The target is a nucleotidyltransferase domain-containing protein from a Nitrospirota bacterium.

Target sequence: MYDKILSMKERILKVFEDFPEVLFAYLFGSVSEGISGPLSDLDIAIYMKPYSGERYIKLHTALCRILRRSDIDLLVLNRTRNLILIEEIFRKGQLIYDKEPGFRIEYEVKMIHRAIDFRTQRKAVMGI

Starting binder: SIEEKIKKIEEVLKEFIEDAKLYAKDFVKRIKELIEAIKEGKNPEENLEKIKLHTLSFILLIEIDFEDFVEEVKEILQ

Computed backbone of the complex, before any changes:
Amino acid sequence: MYDKILSMKERILKVFEDFPEVLFAYLFGSVSEGISGPLSDLDIAIYMKPYSGERYIKLHTALCRILRRSDIDLLVLNRTRNLILIEEIFRKGQLIYDKEPGFRIEYEVKMIHRAIDFRTQRKAVMGI
Amino acid sequence: SIEEKIKKIEEVLKEFIEDAKLYAKDFVKRIKELIEAIKEGKNPEENLEKIKLHTLSFILLIEIDFEDFVEEVKEILQ
């Protein structure tokens, strides 16, 4: 099978074969803007353990090569502090890869609870 | 023949240059978007980190494509 006929999802998953530290991943980007007309920016969220800056750069580069574009955003869920974005990814994103379903579900629940707590604390501070 | 080898090298060079142009265009566009977000006060520390990571990845991307080009030329010249 020629790589150029693989779907975008299949190409991304082929890269993950060389990166065992990626435990699960989502496509997002359409979460905040929807999909219309020309393609939106491509956003990929991953859980990466162990994390290494060197491995992150190699992964991002491999994704750019197989997708033939260099405008890909690669978010590491377990290194960002943006709880609201993480919750949106879990709610509206497309799960495309999952090596650890039990852990992923526990992680999603934990992070959703943290996001709820964050909103509750923010509302109390702002007096709304 | 030498002429056949030259044609093959020209073809491989053209592919490398066109890919490099594509990647550079995407990279510049993304960097400009991130700079604009920072100027608007949107997550400046996070977006500065994204600029660093995109830059390091772009350098590696071009390096890998160049290495592939060199290897293809070596094969043609064998």
């Amino acid at each position: 099978m020629y790589d150029k006929i693989l779907s975008m999802k299949e190409r991304i998953l082929k890269v993950f074969e060389d990166f065992p530290e990626v435990l699960f991943a989502y496509l997002f980007g359409s979460v905040s803007e929807g999909i219309s007309g020309p393609l939106s920016d491509l956003d990929i969220a991953i859980y990466m353990k162990p994390y290494s800056g060197e491995r992150y750069i190699k992964l991002h580069t491999a994704l750019c090569r197989i997708l033939r574009r260099s405008d890909i955003d690669l978010l590491v869920l377990n290194r960002t502090r943006n709880l609201i974005l993480i919750e949106e990814i879990f709610r509206k994103g497309q799960l495309i890869y999952d090596k650890e379903p039990g852990f992923r579900i526990e992680y999603e629940v934990k992070m959703i609870h943290r996001a709820i707590d964050f909103r509750t604390q923010r509302k109390a501070v702002m007096g709304i | 023949s030498i002429e056949e080898k030259i044609k093959k090298i020209e073809e491989v060079l053209k592919e490398f240059i066109e890919d490099a142009k594509l990647y550079a265009k995407d990279f510049v566009k993304r960097i400009k978007e991130l700079i604009e977000a920072i100027k608007e006060g949107k997550n400046p520390e996070e977006n500065l980190e994204k600029i660093k990571l995109h830059t390091l990845s772009f350098i590696l991307l071009i390096e890998i494509d160049f290495e592939d080009f060199v290897e293809e030329v070596k094969e043609i010249l064998q």

All structures and binding changes here are computed by a model, not measured.

How does mutating the binder's Tyr23 to Asn affect predicted binding? The tyrosine lies against the target's Arg68, Arg69 and Ser70 loop.

Prediction: Binding suffers badly, and the model cannot place the binder reliably. A small polar side chain probably covers this loop too poorly.

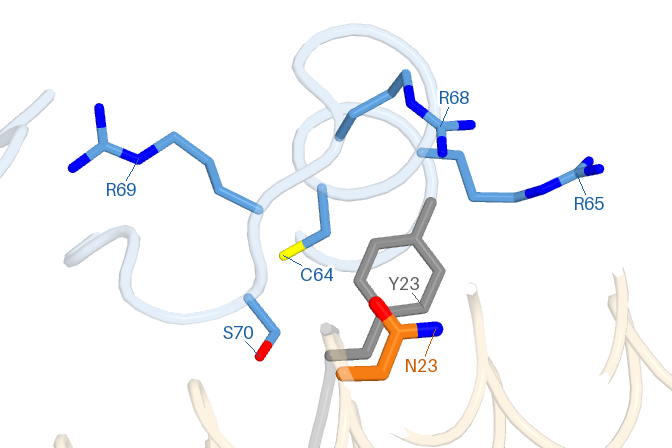
Tyr23 to Asn overlaid on the earlier pose near target Arg68, Arg69 and Ser70, with the old side chain gray, the new orange and target residues blue. In every panel, a dashed line is a polar contact in that particular model; the text counts only contacts that most of the models share.

Which way does predicted affinity move with Leu60 to Val? The leucine rests on Lys58 and Thr61 of a target helix.

Prediction: Downward. Valine touches target Ile57 and Thr61 but misses Lys58, and binder Ser57 loses a hydrogen bond to the Thr61 backbone. The shorter side chain seems to lack the reach.

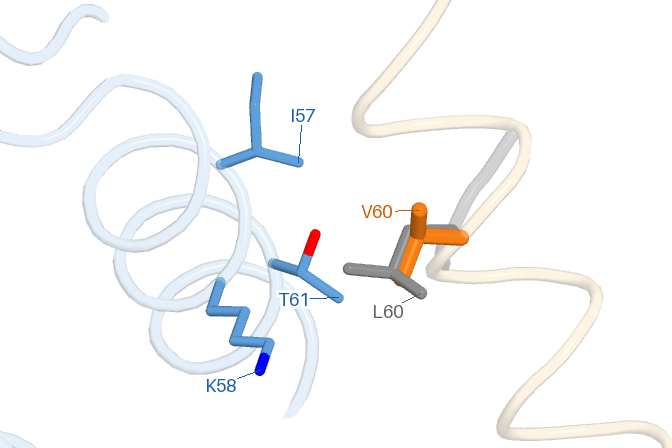
Leu60 to Val beside target Ile57, Lys58 and Thr61.

Is predicted affinity intact after Tyr23 to Glu, Asp26 to Asn and Arg30 to Lys? Tyr23 and Asp26 contact the target loop around Ser70, while Arg30 forms a salt bridge with target Asp73.

Prediction: No, it drops sharply, and no dependable complex emerges. Another polar residue at position 23 is a plausible cause, though the three mutations cannot be separated.

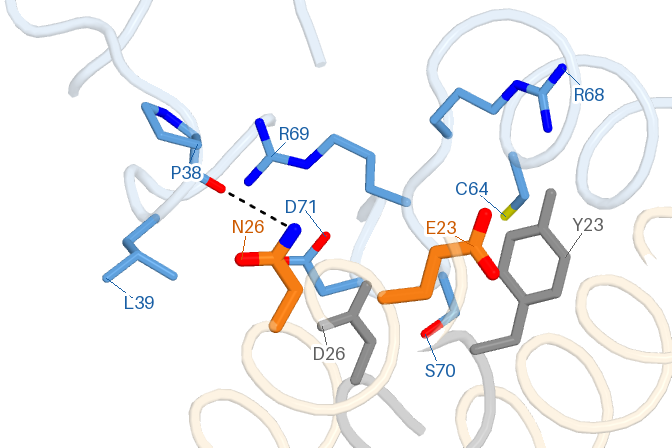
Tyr23 to Glu and Asp26 to Asn near target Arg68 through Asp71.

What does Leu56 to Glu do to modelled recognition of the target? The leucine touches target Ile57.

Prediction: Recognition looks essentially the same. Glutamate keeps that contact, perhaps through its carbon stem, so leucine appears dispensable here.

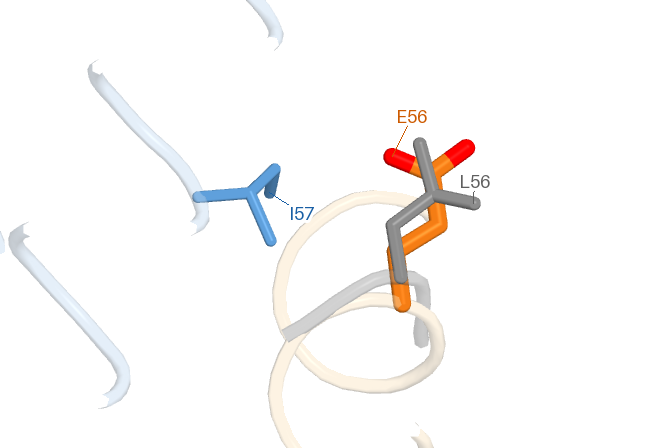
Leu56 to Glu beside target Ile57.

Is the binder predicted to bind better with Glu45 to Gln? The glutamate only grazes target Arg81.

Prediction: No, about the same. Glutamine makes no lasting contact, and the lost charge was probably too peripheral to matter.

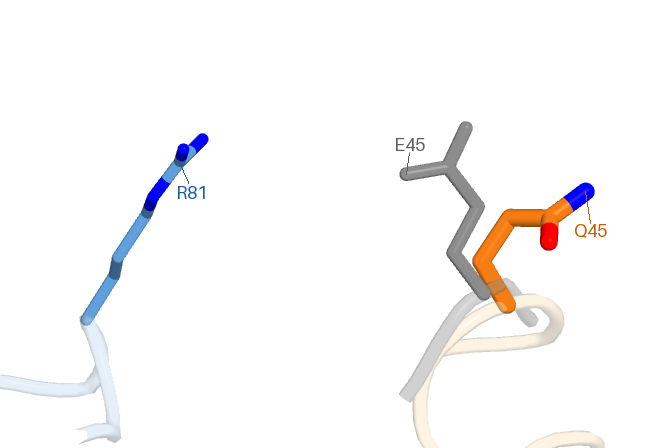
Glu45 to Gln near target Arg81.

Is Ile62 to Met a predicted improvement or regression? The isoleucine has no persistent contact with the target.

Prediction: An improvement, and this variant becomes the current lead. Methionine also stays clear of the target, and binder Leu61 loses its contact with target Cys64, so the contacts do not explain the gain.

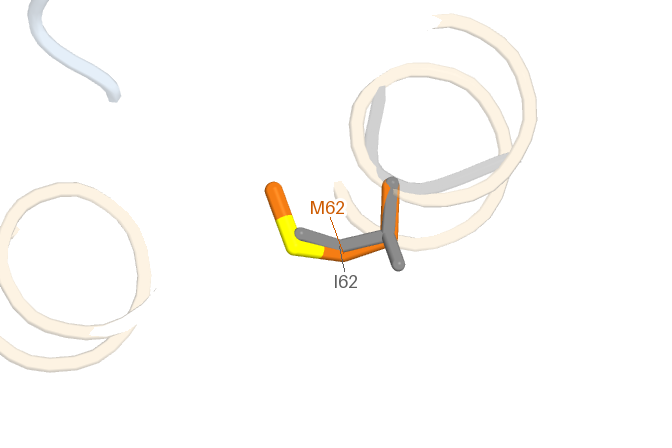
Ile62 to Met, with no target residue close enough to show.

What is the predicted effect of combining Phe27 to Asp, Arg30 to Gln, Glu33 to Tyr and Asp65 to Trp? Phe27's backbone hydrogen-bonds to target Ser70, and Glu33 sits near the like-charged target Asp41. Arg30 and Asp65 form salt bridges with target Asp73 and Arg65, respectively.

Prediction: Strongly unfavourable, with the binder's placement left uncertain. Losing both salt bridges could contribute, as could swapping an aromatic ring for a charge.

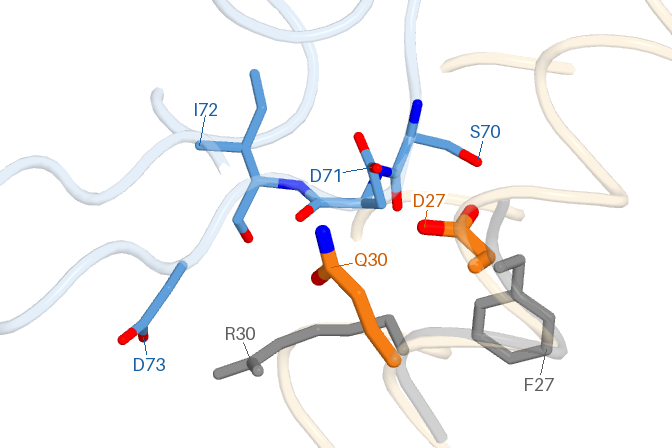
Phe27 to Asp and Arg30 to Gln overlaid on the earlier pose near target Ser70 through Asp73.

Where does Asp26 to Gln take the predicted affinity? The aspartate hydrogen-bonds to the target's Ser70 backbone but sits near another negative charge, target Asp71.

Prediction: It stays about level, so the current lead stands. Glutamine keeps the bond, removes the repulsion and touches target Arg69. Binder His54 gains a hydrogen bond to target Asp73, while binder Glu46 loses contact with target Thr80 and Arg81, so the changes may cancel.

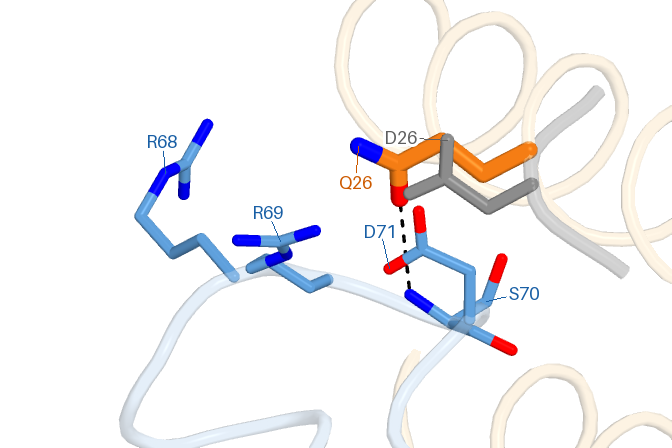
Asp26 to Gln beside target Arg68 through Asp71.

Does predicted affinity survive Asp26 to Gln together with Leu53 to Asn and Asp65 to Asn? Asp26 bonds to target Ser70, Leu53 leans on target Tyr56 and Ile57, and Asp65 pairs with target Arg65.

Prediction: It actually increases, and all three mutations enter the current lead. Gln26 hydrogen-bonds to both the backbone and side chain of target Ser70, Asn53 keeps leucine's partners, and Asn65 gives up the salt bridge. Since Gln26 alone was neutral, the gain presumably needs at least one of the other mutations.

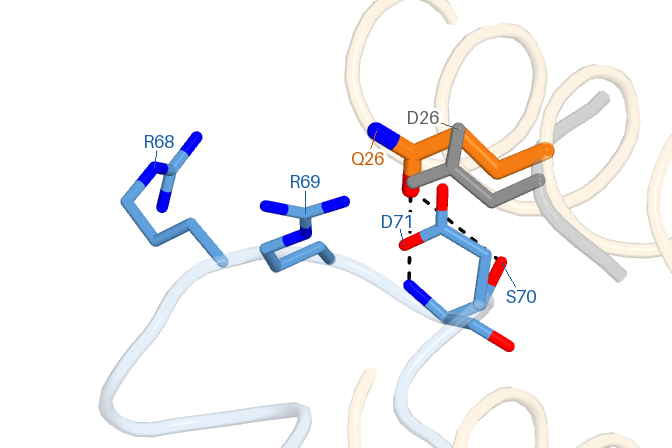
Asp26 to Gln near target Arg69, Ser70 and Asp71.

How does modelled recognition respond to Gln26 to Asn? The glutamine touches target Arg69 and Asp71 as well as bonding to Ser70.

Prediction: Recognition suffers. Asparagine keeps the bond to the target's Ser70 backbone but loses the one to its side chain. Being one carbon shorter may make it a poorer fit in this design.

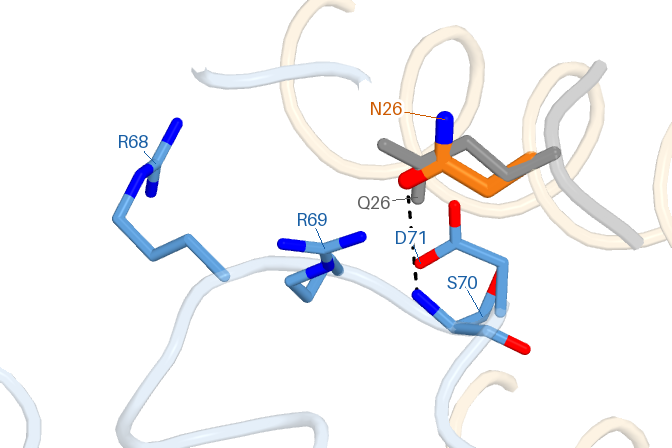
Gln26 to Asn beside target Arg69, Ser70 and Asp71.

Does the model expect better binding with Glu46 to Pro? This glutamate, in the binder's second helix, has no stable target contact in the current lead.

Prediction: No, far worse, with no trustworthy binding arrangement. Proline lacks a backbone NH and may distort the helix that carries much of the interface.

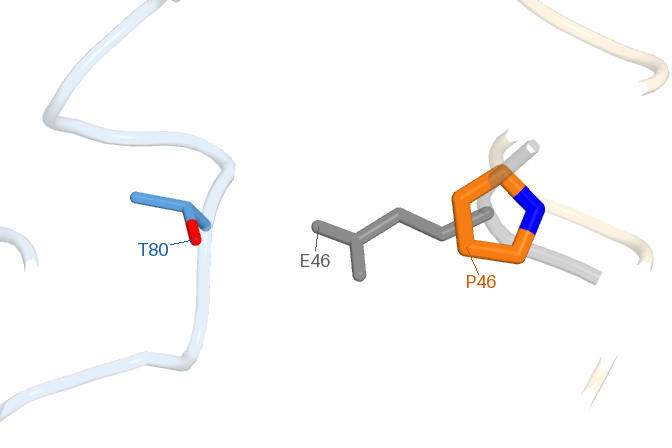
Glu46 to Pro near target Thr80.

Is Leu61 to Lys a predicted step forward or back from the current lead? The leucine nestles against target Thr61 and Arg65.

Prediction: A large step back, and the modelled complex becomes unreliable. Lysine probably brings an unwelcome positive charge into a snug site beside the target's arginine.

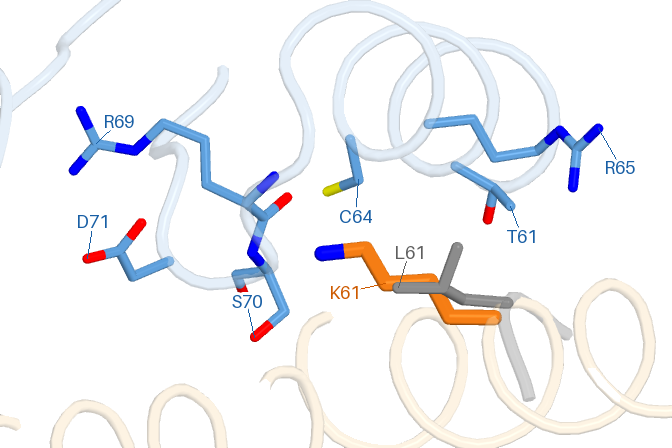
Leu61 to Lys overlaid on the earlier pose near target Thr61, Cys64 and Arg65.

How do Tyr23 to Leu, Arg30 to Lys, Glu46 to Gln and Ile64 to Leu affect predicted binding? Tyr23 covers target Arg68 through Ser70, Arg30 pairs with target Asp73, Glu46 makes no regular contact, and Ile64 touches target Arg65.

Prediction: Binding improves, and the current lead takes all four. Leu23 still contacts target Arg69 and Ser70, Lys30 preserves the salt bridge, Gln46 brushes target Thr80, and Leu64 stays on target Arg65. Binder Leu61 adds contacts with target Cys64 and Ser70. No single mutation can claim the gain, but position 23 seems to need hydrophobic bulk more than a ring.

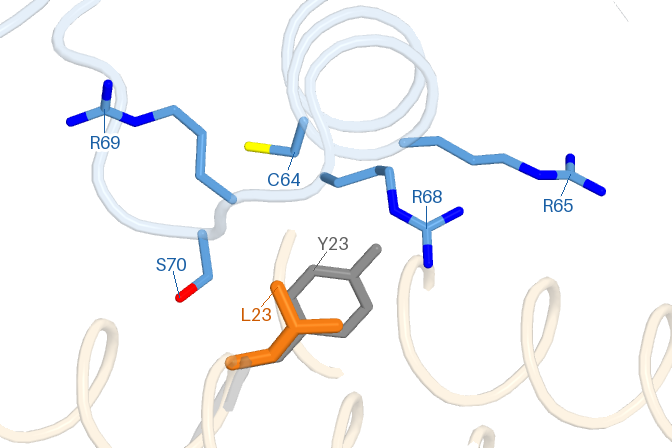
Tyr23 to Leu beside target Arg68, Arg69 and Ser70.

In which direction does predicted affinity shift with Asn53 to Gln, Leu56 to Phe, Leu64 to Ala and Asp68 to Glu? Asn53 touches target Tyr56 and Ile57, Leu56 shares Ile57, and Leu64 and Asp68 both engage target Arg65.

Prediction: Steeply downward. Gln53 loses target Ile57, though Phe56 keeps it. Ala64 still touches target Arg65, and Glu68 forms salt bridges with both it and target Arg68. Thinner packing at positions 53 and 64 may outweigh the added charge pair.

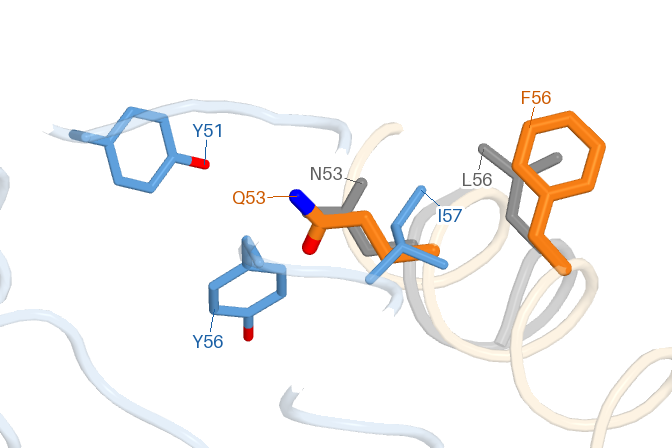
Asn53 to Gln and Leu56 to Phe near target Tyr56 and Ile57.

Does predicted affinity hold with Lys29 to Arg, Asn53 to Asp, Leu60 to Met and Leu61 to Phe? Lys29 skims target Leu39, while the other three line the target helix from Tyr56 to Arg65.

Prediction: No, it falls a long way, and the model finds no convincing fit. Phenylalanine may crowd the site at position 61, but it is never tested alone.

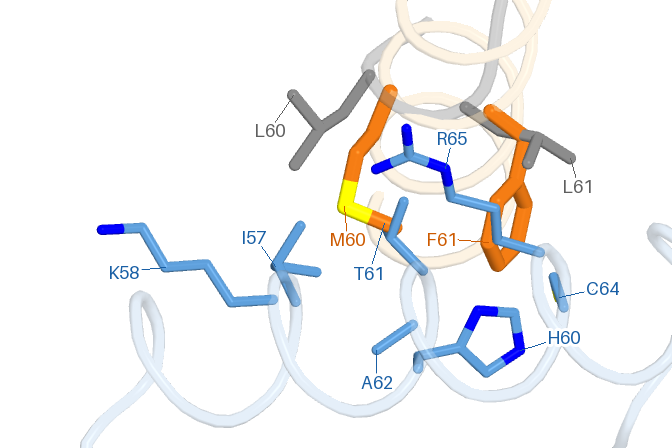
Leu60 to Met and Leu61 to Phe overlaid on the earlier pose near target Lys58, Thr61, Cys64 and Arg65.

What happens to modelled recognition with Leu23 to Met, Lys30 to Tyr, Leu64 to Lys and Asp68 to Ser? Leu23 touches target Arg69 and Ser70, and Leu64 touches target Arg65. Lys30 and Asp68 form salt bridges with target Asp73 and Arg65, respectively.

Prediction: Recognition suffers greatly. Met23 shifts from target Arg69 to Arg68, Tyr30 and Ser68 replace the salt bridges with hydrogen bonds, and Lys64 puts a positive charge against target Arg65. Poorer charge matching is a likely contributor.

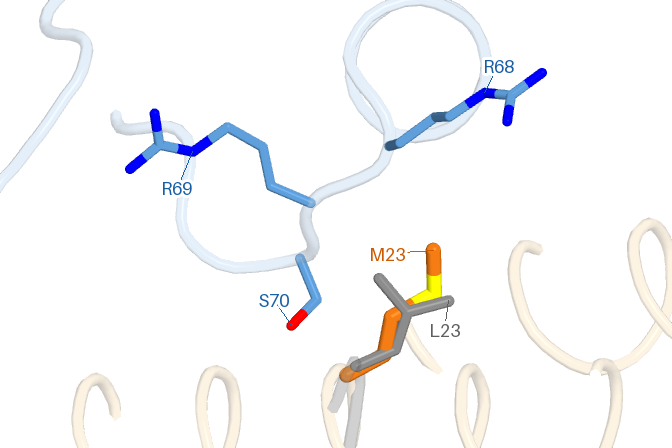
Leu23 to Met beside target Arg68, Arg69 and Ser70.

The best design overall carries Leu23, Gln26, Lys30, Gln46, Asn53, Met62, Leu64 and Asn65. It is predicted to bind far better than the starting binder, with a confidently modelled interface.

Final binder: SIEEKIKKIEEVLKEFIEDAKLLAKQFVKKIKELIEAIKEGKNPEQNLEKIKNHTLSFILLMELNFEDFVEEVKEILQ

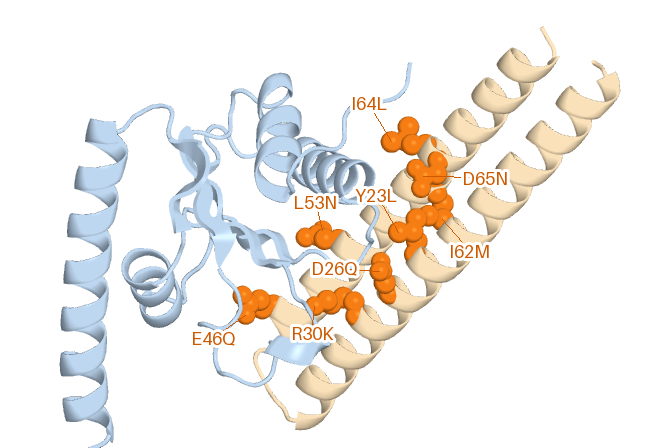
The final complex, with the target pale blue, the binder pale orange and mutated side chains as orange spheres.

The predictions favour a binder that grips the target's Tyr56 to Arg65 helix and the loop after it. Against that helix, they favour leucines at binder positions 60, 61 and 64, with binder Ser57 hydrogen-bonding to target His60 and Thr61. Against the loop, they favour a hydrophobic residue at position 23 and glutamine over asparagine at 26. The preferred charges are a positive residue at 30 for target Asp73, and aspartates at 19 and 68 for target Arg68 and Arg65, although position 19 is never varied.

Binder positions 45 and 56 tolerate the polar substitutions tried, and the salt bridge from 65 appears expendable. The predictions argue against asparagine at 23, valine at 60, lysine at 61 and proline at 46, and more tentatively against giving up the salt bridges from 30 and 68.